# Fitting a helical minibinder to a Rieske domain-containing protein

A site made largely of loops poses a mixed chemical problem. Nonpolar side chains lie among charged groups and exposed backbone, so a binder must cover the former without stranding the latter away from water or a partner. The target here, a Rieske domain-containing protein, presented such a surface to two helices of an 82-residue minibinder.

Target sequence: MKKYIGLVMVILLFTSCAKEETLIPDLPVNFSAPLTDPRLSRLSTAGGAVTLTGYGVAGIIIYRRADNAYVAYDRCSTVNPEQKNAVVVDDPSLTATDPVSGAKYSLYDGSPVKAPAKTSLKQYGVTIAGNTLQVTN

Starting binder: DDLVEFYFRTKRRIKRIRRIIRRRRRMRRRLRRMLRRGRGSRRARRELRELEQQLRQMEALLKLMKSHLREIMEMIEEEAQQ

Co-folded model of the target and the binder:
């Protein structure tokens, strides 16, 4: 009976940990460009953000945090995500806003900072290798 | 309750940002002390400027998060009144 109790616990842990709530489809994203690319020019300054269309569900935002870490998000709002409303980077670029619902998201970590958003933006991986920035999922 | 869970999730995010701000404020105090004692370098002065920029941005974010937490509490109170 110890064998089955251990197996059941492992299965329960896997189902709990593996069940990730995803509001935004996980479309393949593989953007790569040198940091000198004109499309990335705002990333030359900490706190800068750039918007790229044609990637992910509704485009992507790449943001350089004040601590110089790079993060990237799908622009698809988590409010009525089937509508694929694209969030727009605010001024100052601390947040992005869903222009349909008025929801706001922190660009620091993608988390909601204004109703009606309750779920964070979908985040992508960002790597820097030499002079090249790459955004992948 | 969905709103109550959201409130506490937001509160936990606020606590995380506060910890980061506290760590950076300690670093700022150390750098300011070093510069006052004449032990500063070009690197130390650059680090202090970068750290102060980080703090301004994170404190602005914290203000927005606190405003959002109040908004969620108002929504909970409204739901309780029907």
């Amino acid at each position: 009976m110890k064998k089955y109790i251990g197996l059941v616990m492992v299965i329960l842990l896997f189902t709990s940990c593996a069940k990730e709530e995803t509001l935004i489809p996980d479309l393949p994203v593989n953007f790569s460009a040198p940091l000198t690319d004109p499309r990335l020019s705002r990333l030359s300054t900490a706190g800068g953000a750039v918007t790229l269309t044609g990637y992910g569900v509704a485009g992507i935002i790449i943001y350089r945090r004040a601590d110089n870490a790079y993060v990237a998000y799908d622009r698809c709002s988590t409010v009525n995500p089937e509508q694929k409303n694209a969030v727009v980077v605010d001024d100052p670029s601390l947040t992005a806003t869903d222009p349909v619902s008025g929801a706001k998201y922190s660009l620091y970590d993608g988390s909601p900072v204004k109703a009606p958003a309750k779920t964070s933006l979908k985040q992508y991986g960002v790597t820097i290798a030499g002079n090249t920035l790459q955004v992948t999922n | 309750d969905d709103l109550v869970e959201f409130y506490f999730r937001t509160k936990r995010r606020i606590k995380r940002i506060r910890r980061i701000i506290r760590r950076r404020r300690r670093m700022r105090r150390r750098l300011r002390r070093m510069l006052r004692r004449g032990r500063g370098s070009r690197r130390a002065r650059r680090e202090l400027r970068e750290l102060e920029q980080q703090l301004r941005q994170m404190e602005a974010l914290l203000k927005l998060m606190k405003s959002h937490l109040r908004e969620i509490m108002e929504m909970i109170e409204e739901e309780a009144q029907q």

All structures and binding outcomes here were predicted by computation, and none was measured. Each mutant of the binder was built from, and compared with, the best design so far, called the parent sequence.

## The surface around target Val113

F6L/H68F raised the binder's predicted affinity and became the parent sequence. On helix 2, His68 had rested against target Val113 and Lys114, and Phe68 reached target Pro112 as well. On helix 1, the smaller Leu6 gave up that proline but kept target Lys118. A nonpolar ring plausibly suited this patch, although neither change was tested alone.

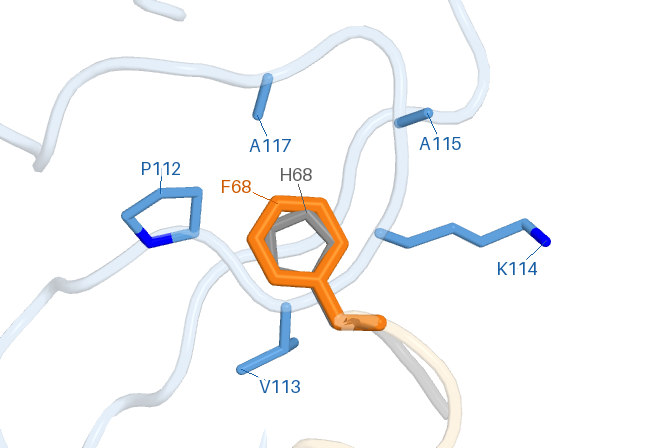
H68F, with the old binder laid onto the new pose, showing the old side chain in gray, the new in orange and target Pro112, Val113 and Lys114 in blue. In every panel, a dashed line is a polar contact in that particular model; the description keeps to bonds found in a majority of the models.

Predicted affinity following I20F/L64Y was roughly maintained, and the parent sequence stayed. Ile20 on helix 1 had grazed target Tyr108, whereas Phe20 met target Ala66 and Asp67. Tyr64 on helix 2 lay against target Thr95, Lys104 and Val113, while binder Glu71 lost its salt bridge to target Lys114. The added packing brought no net benefit.

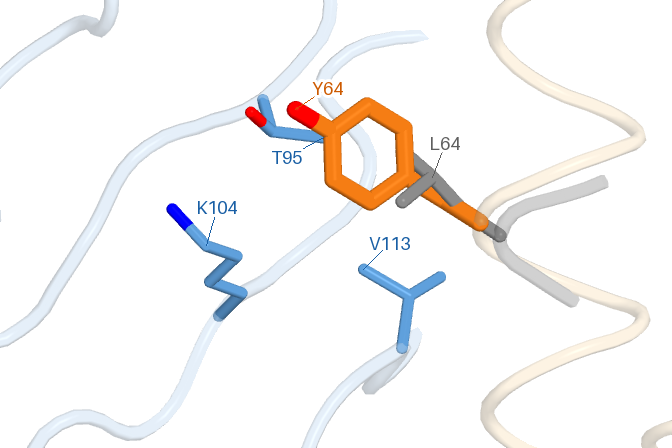
L64Y beside target Thr95, Lys104 and Val113.

The binder with Q53K/F68I was predicted to underperform the parent sequence by far, and could not be placed reliably on the target. Gln53 on helix 2 had only brushed target Ala46, so losing the well-packed Phe68 ring seemed the likelier cause, though the new positive charge may have contributed.

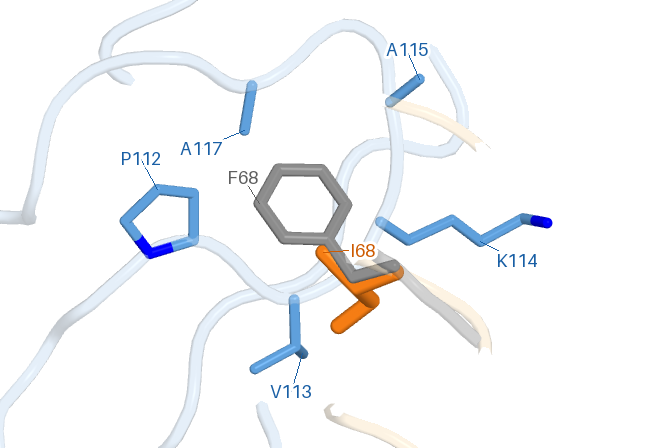
F68I laid onto the earlier pose, near target Pro112, Val113 and Lys114.

The binder bearing L64I was expected to stick better than the parent sequence, and replaced it. Leu64 had scarcely reached target Thr95 and Val113, whereas Ile64 sat against both. Branching closer to the backbone probably put nonpolar bulk where this surface could use it. Binder Gln57 also traded packing against target Leu94 for a hydrogen bond to the backbone of target Ala46. The improvement came despite loss of the salt bridge from binder Glu71 to target Lys114.

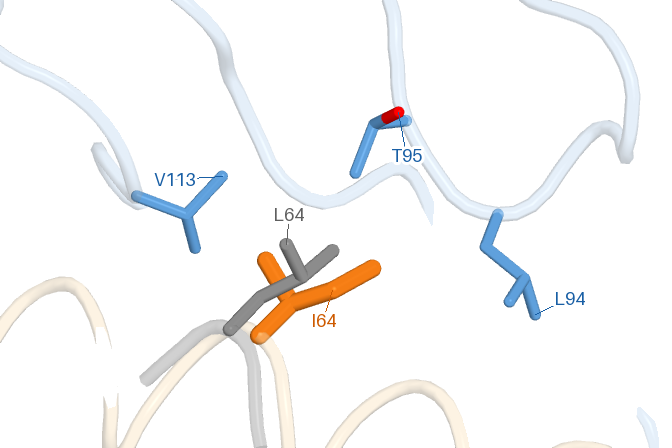
L64I beside target Leu94, Thr95 and Val113.

## Polar contacts with the target's loops

R13Q lowered predicted affinity. Arg13 on helix 1 had leaned on target Ser111. Gln13 hydrogen-bonded to target Asp109 and Ser111, and binder Arg16 gained a salt bridge to that aspartate. These gains did not explain the decline, although exposed polar bonds often barely repay the cost of displacing water.

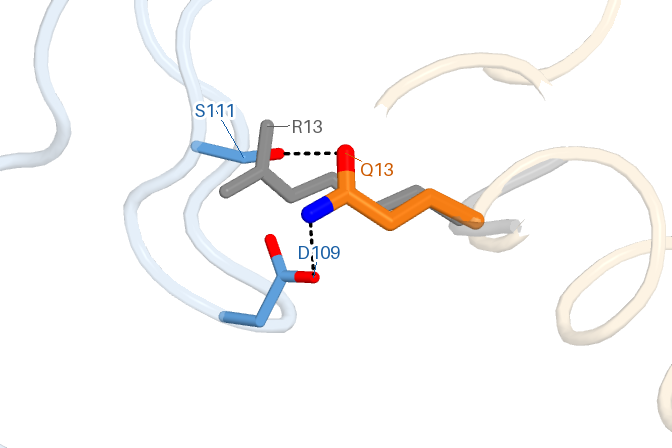
R13Q near target Asp109 and Ser111, with the old binder laid onto the new pose.

Computed affinity following Q57M/E71M, both on helix 2, decreased sharply. Met57 lay against target Gly47, Ala66 and Leu94, but Met71 hardly reached target Ala115, and binder Ile64 and Met75 lost some packing. The original side chains had hydrogen-bonded to the backbone of target Ala46 and Ala115, respectively. Methionine replaced neither bond, and either loss might have mattered.

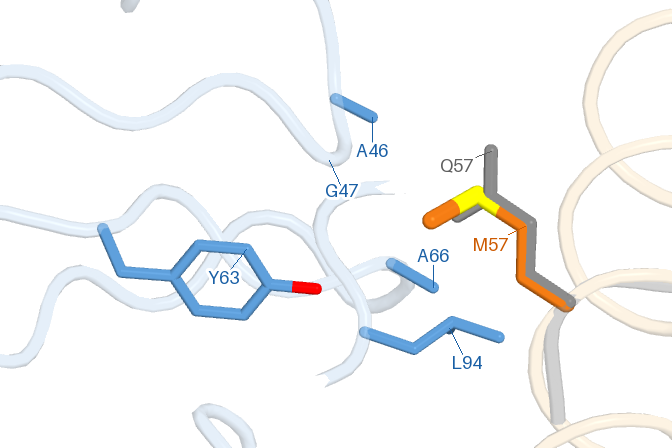
Q57M near target Ala46, Gly47, Ala66 and Leu94, with the old binder laid onto the new pose.

The binder with L3W/Q57F roughly matched the parent sequence in predicted affinity and was not kept. Trp3 on helix 1 met target Pro116 and Lys118. Phe57, like Met57, exchanged the backbone bond for packing against target Gly47, Ala66 and Leu94. This tolerance cast suspicion on E71M in the previous mutant, without isolating it.

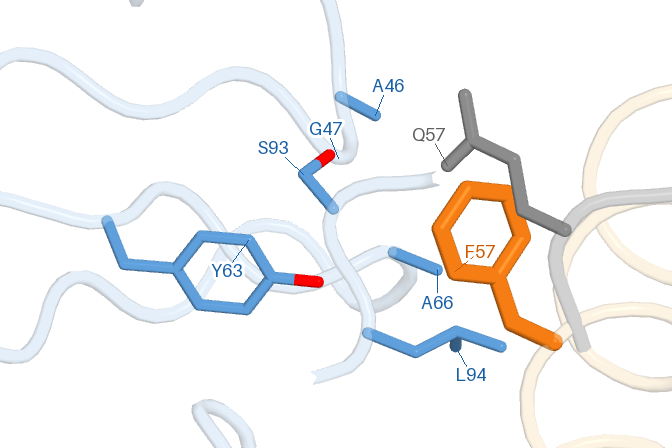
Q57F beside target Ala46, Gly47, Ala66 and Leu94.

The binder bearing R13Y/E71R was predicted to stick far worse than the parent sequence, and no dependable complex emerged. It replaced the flexible arginine beside target Ser111 with a rigid ring and reversed a charge near target Lys114. Repulsion there, or loss of the bond to target Ala115, was plausible, but so was harm from R13Y.

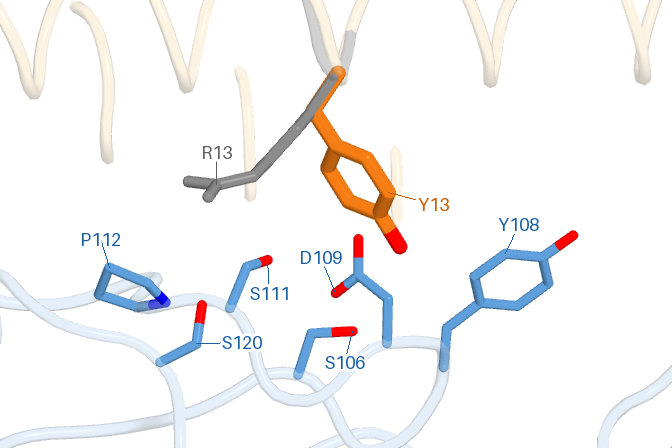
R13Y laid onto the earlier pose, near target Asp109, Ser111 and Ser120.

## The binder's amino terminus

D2E left predicted affinity essentially unchanged and was not adopted. Asp2 had sat near the like charge of target Glu20, while the longer Glu2 just reached target Lys118. Any relief of repulsion was apparently too small to matter.

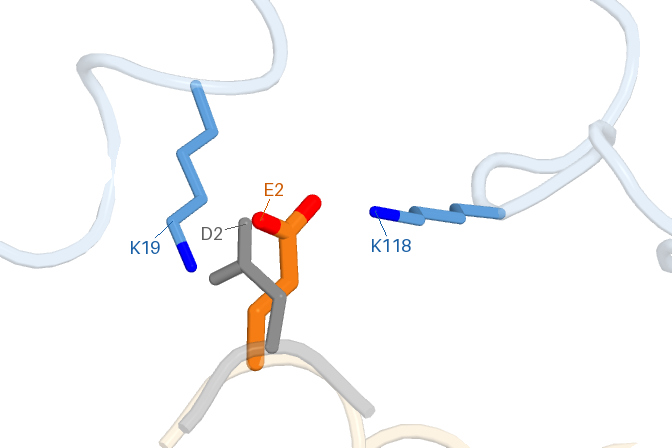
D2E with target Lys19 and Lys118.

## Around target Leu94 and Tyr108

Modelled affinity following L61F held about level, so the parent sequence remained. Leu61 on helix 2 had rested on target Tyr108, and Phe61 kept that contact while adding target Leu94. The hydrogen bonds of binder Gln54 and Gln57 were lost or rearranged, perhaps offsetting the extra packing.

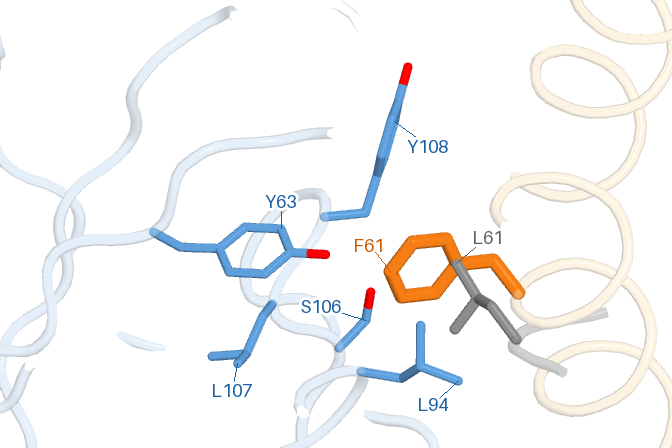
L61F beside target Tyr63, Leu94 and Tyr108.

The I17F/M65V mutant was computed to be about equal to the parent sequence and was set aside. Phe17 on helix 1 met target Tyr108 as Ile17 had, and Val65 on helix 2 skimmed target Val113 as Met65 had. Neither side chain found a new partner.

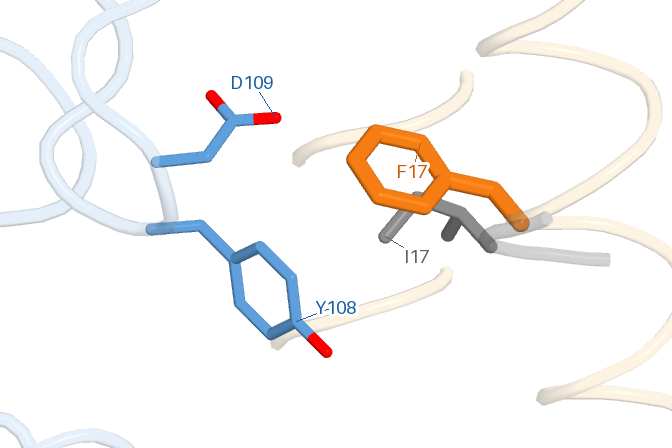
I17F beside target Tyr108 and Asp109.

The binder bearing M58V/A60Y, both on helix 2, was expected to stick worse than the parent sequence. Tyr60 reached target Pro92 and Leu94, where alanine had offered little. However, the shorter Val58 lost methionine's hold on target Ala66, binder Gln57 lost its backbone bond, and binder Ile64 left target Thr95. These losses may have outweighed the new ring's contribution.

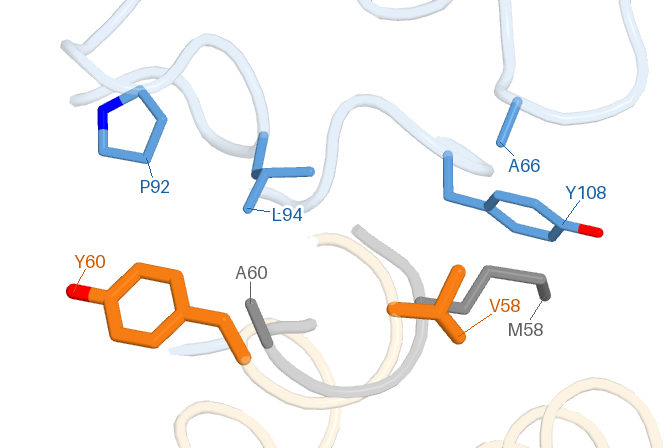
M58V/A60Y with target Ala66, Pro92, Leu94 and Tyr108.

## The tip of helix 1 and the face of helix 2

L3W alone kept predicted affinity about the same and was not carried forward. Trp3 settled against target Lys118, which Leu3 had only grazed, while binder Met75 came away from target Ala115. This result suggested that Q57F had also been roughly neutral in the earlier pairing.

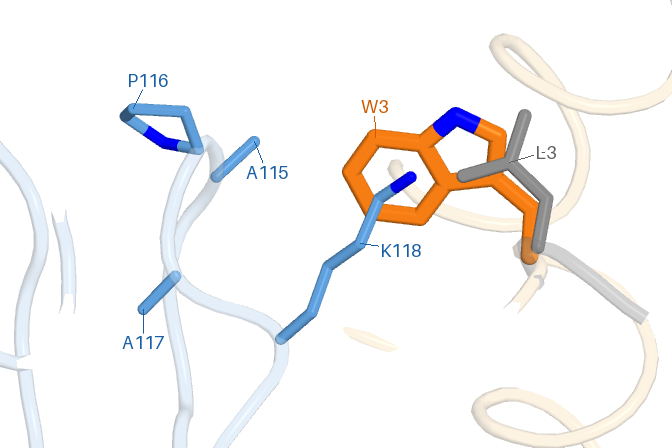
L3W beside target Ala115, Pro116 and Lys118.

Predicted affinity following L61K fell steeply, leaving no trustworthy binding geometry. Leucine and phenylalanine had both served against target Tyr108, so the likely problem was the cost of burying a charge at a nonpolar contact.

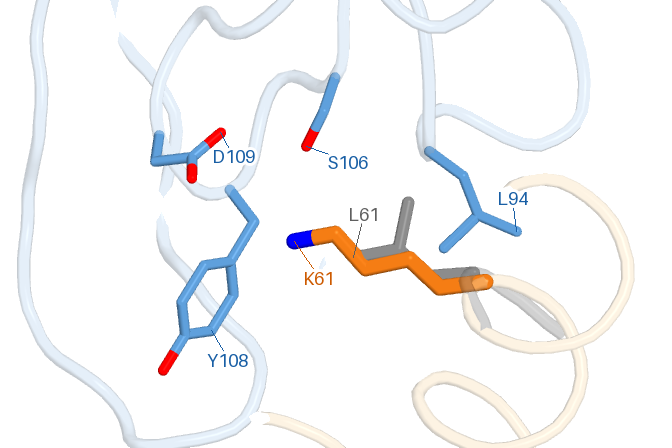
L61K laid onto the earlier pose, near target Leu94, Tyr108 and Asp109.

The binder with Q53S was predicted to roughly match the parent sequence, which was retained. Gln53 had lightly touched target Thr45 and Ala46, and Ser53 made no lasting contact, so the glutamine apparently contributed little.

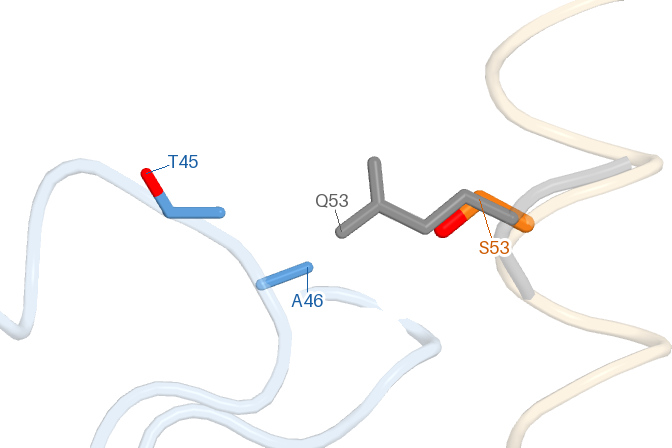
Q53S with target Thr45 and Ala46.

The binder bearing Q54G/F68V was expected to stick far worse than the parent sequence, and its placement was uncertain. Gln54 had both packed against target Ala66 and hydrogen-bonded to its backbone. Glycine removed that side chain and may have loosened the helix, while valine removed the ring covering target Pro112, Val113 and Lys114. Either change could have been responsible.

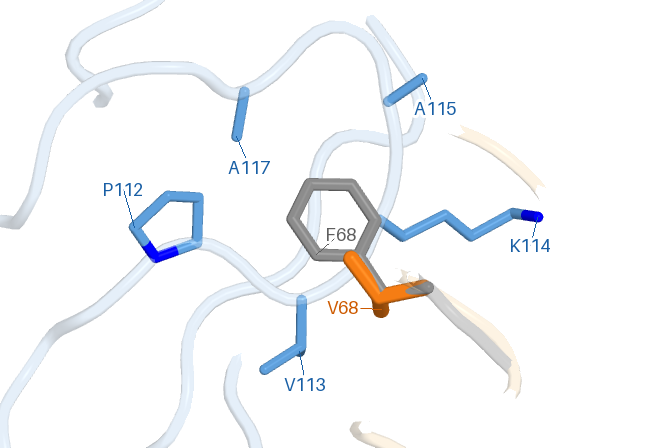
F68V laid onto the earlier pose, near target Pro112, Val113 and Lys114.

## The interface as a whole

The best design carried F6L/L64I/H68F and was predicted to bind far better than the starting binder, in a confidently modelled complex.

Final binder: DDLVELYFRTKRRIKRIRRIIRRRRRMRRRLRRMLRRGRGSRRARRELRELEQQLRQMEALLKIMKSFLREIMEMIEEEAQQ

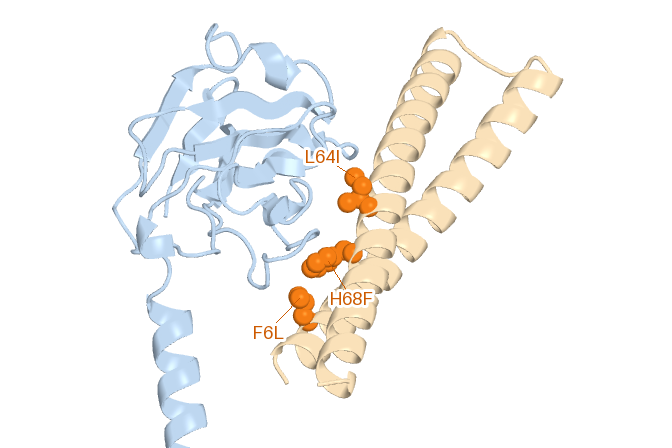
The whole final complex, with the target pale blue, the binder pale orange and the F6L/L64I/H68F side chains as orange spheres.

The predictions favored a nonpolar face on binder helix 2, with Met58 against target Ala66, leucine or phenylalanine at 61 against target Tyr108, Ile64 against target Thr95 and Val113, and Phe68 across target Pro112 to Lys114. Single changes supported the choices at 61 and 64, while those at 58 and 68 rested on paired changes. Around that face, the favored design kept Arg13 beside target Ser111 and used Gln54 and Glu71 to hydrogen-bond to the target's backbone.

The predictions argued against lysine at binder position 61 and glutamine at 13 and, less directly, against small branched side chains at 68 or replacing Glu71. Binder positions 2, 3 and 53 each tolerated a substitution without gain, and extra aromatic bulk at 17, 20, 57 or 60 brought no predicted advantage in the combinations tried.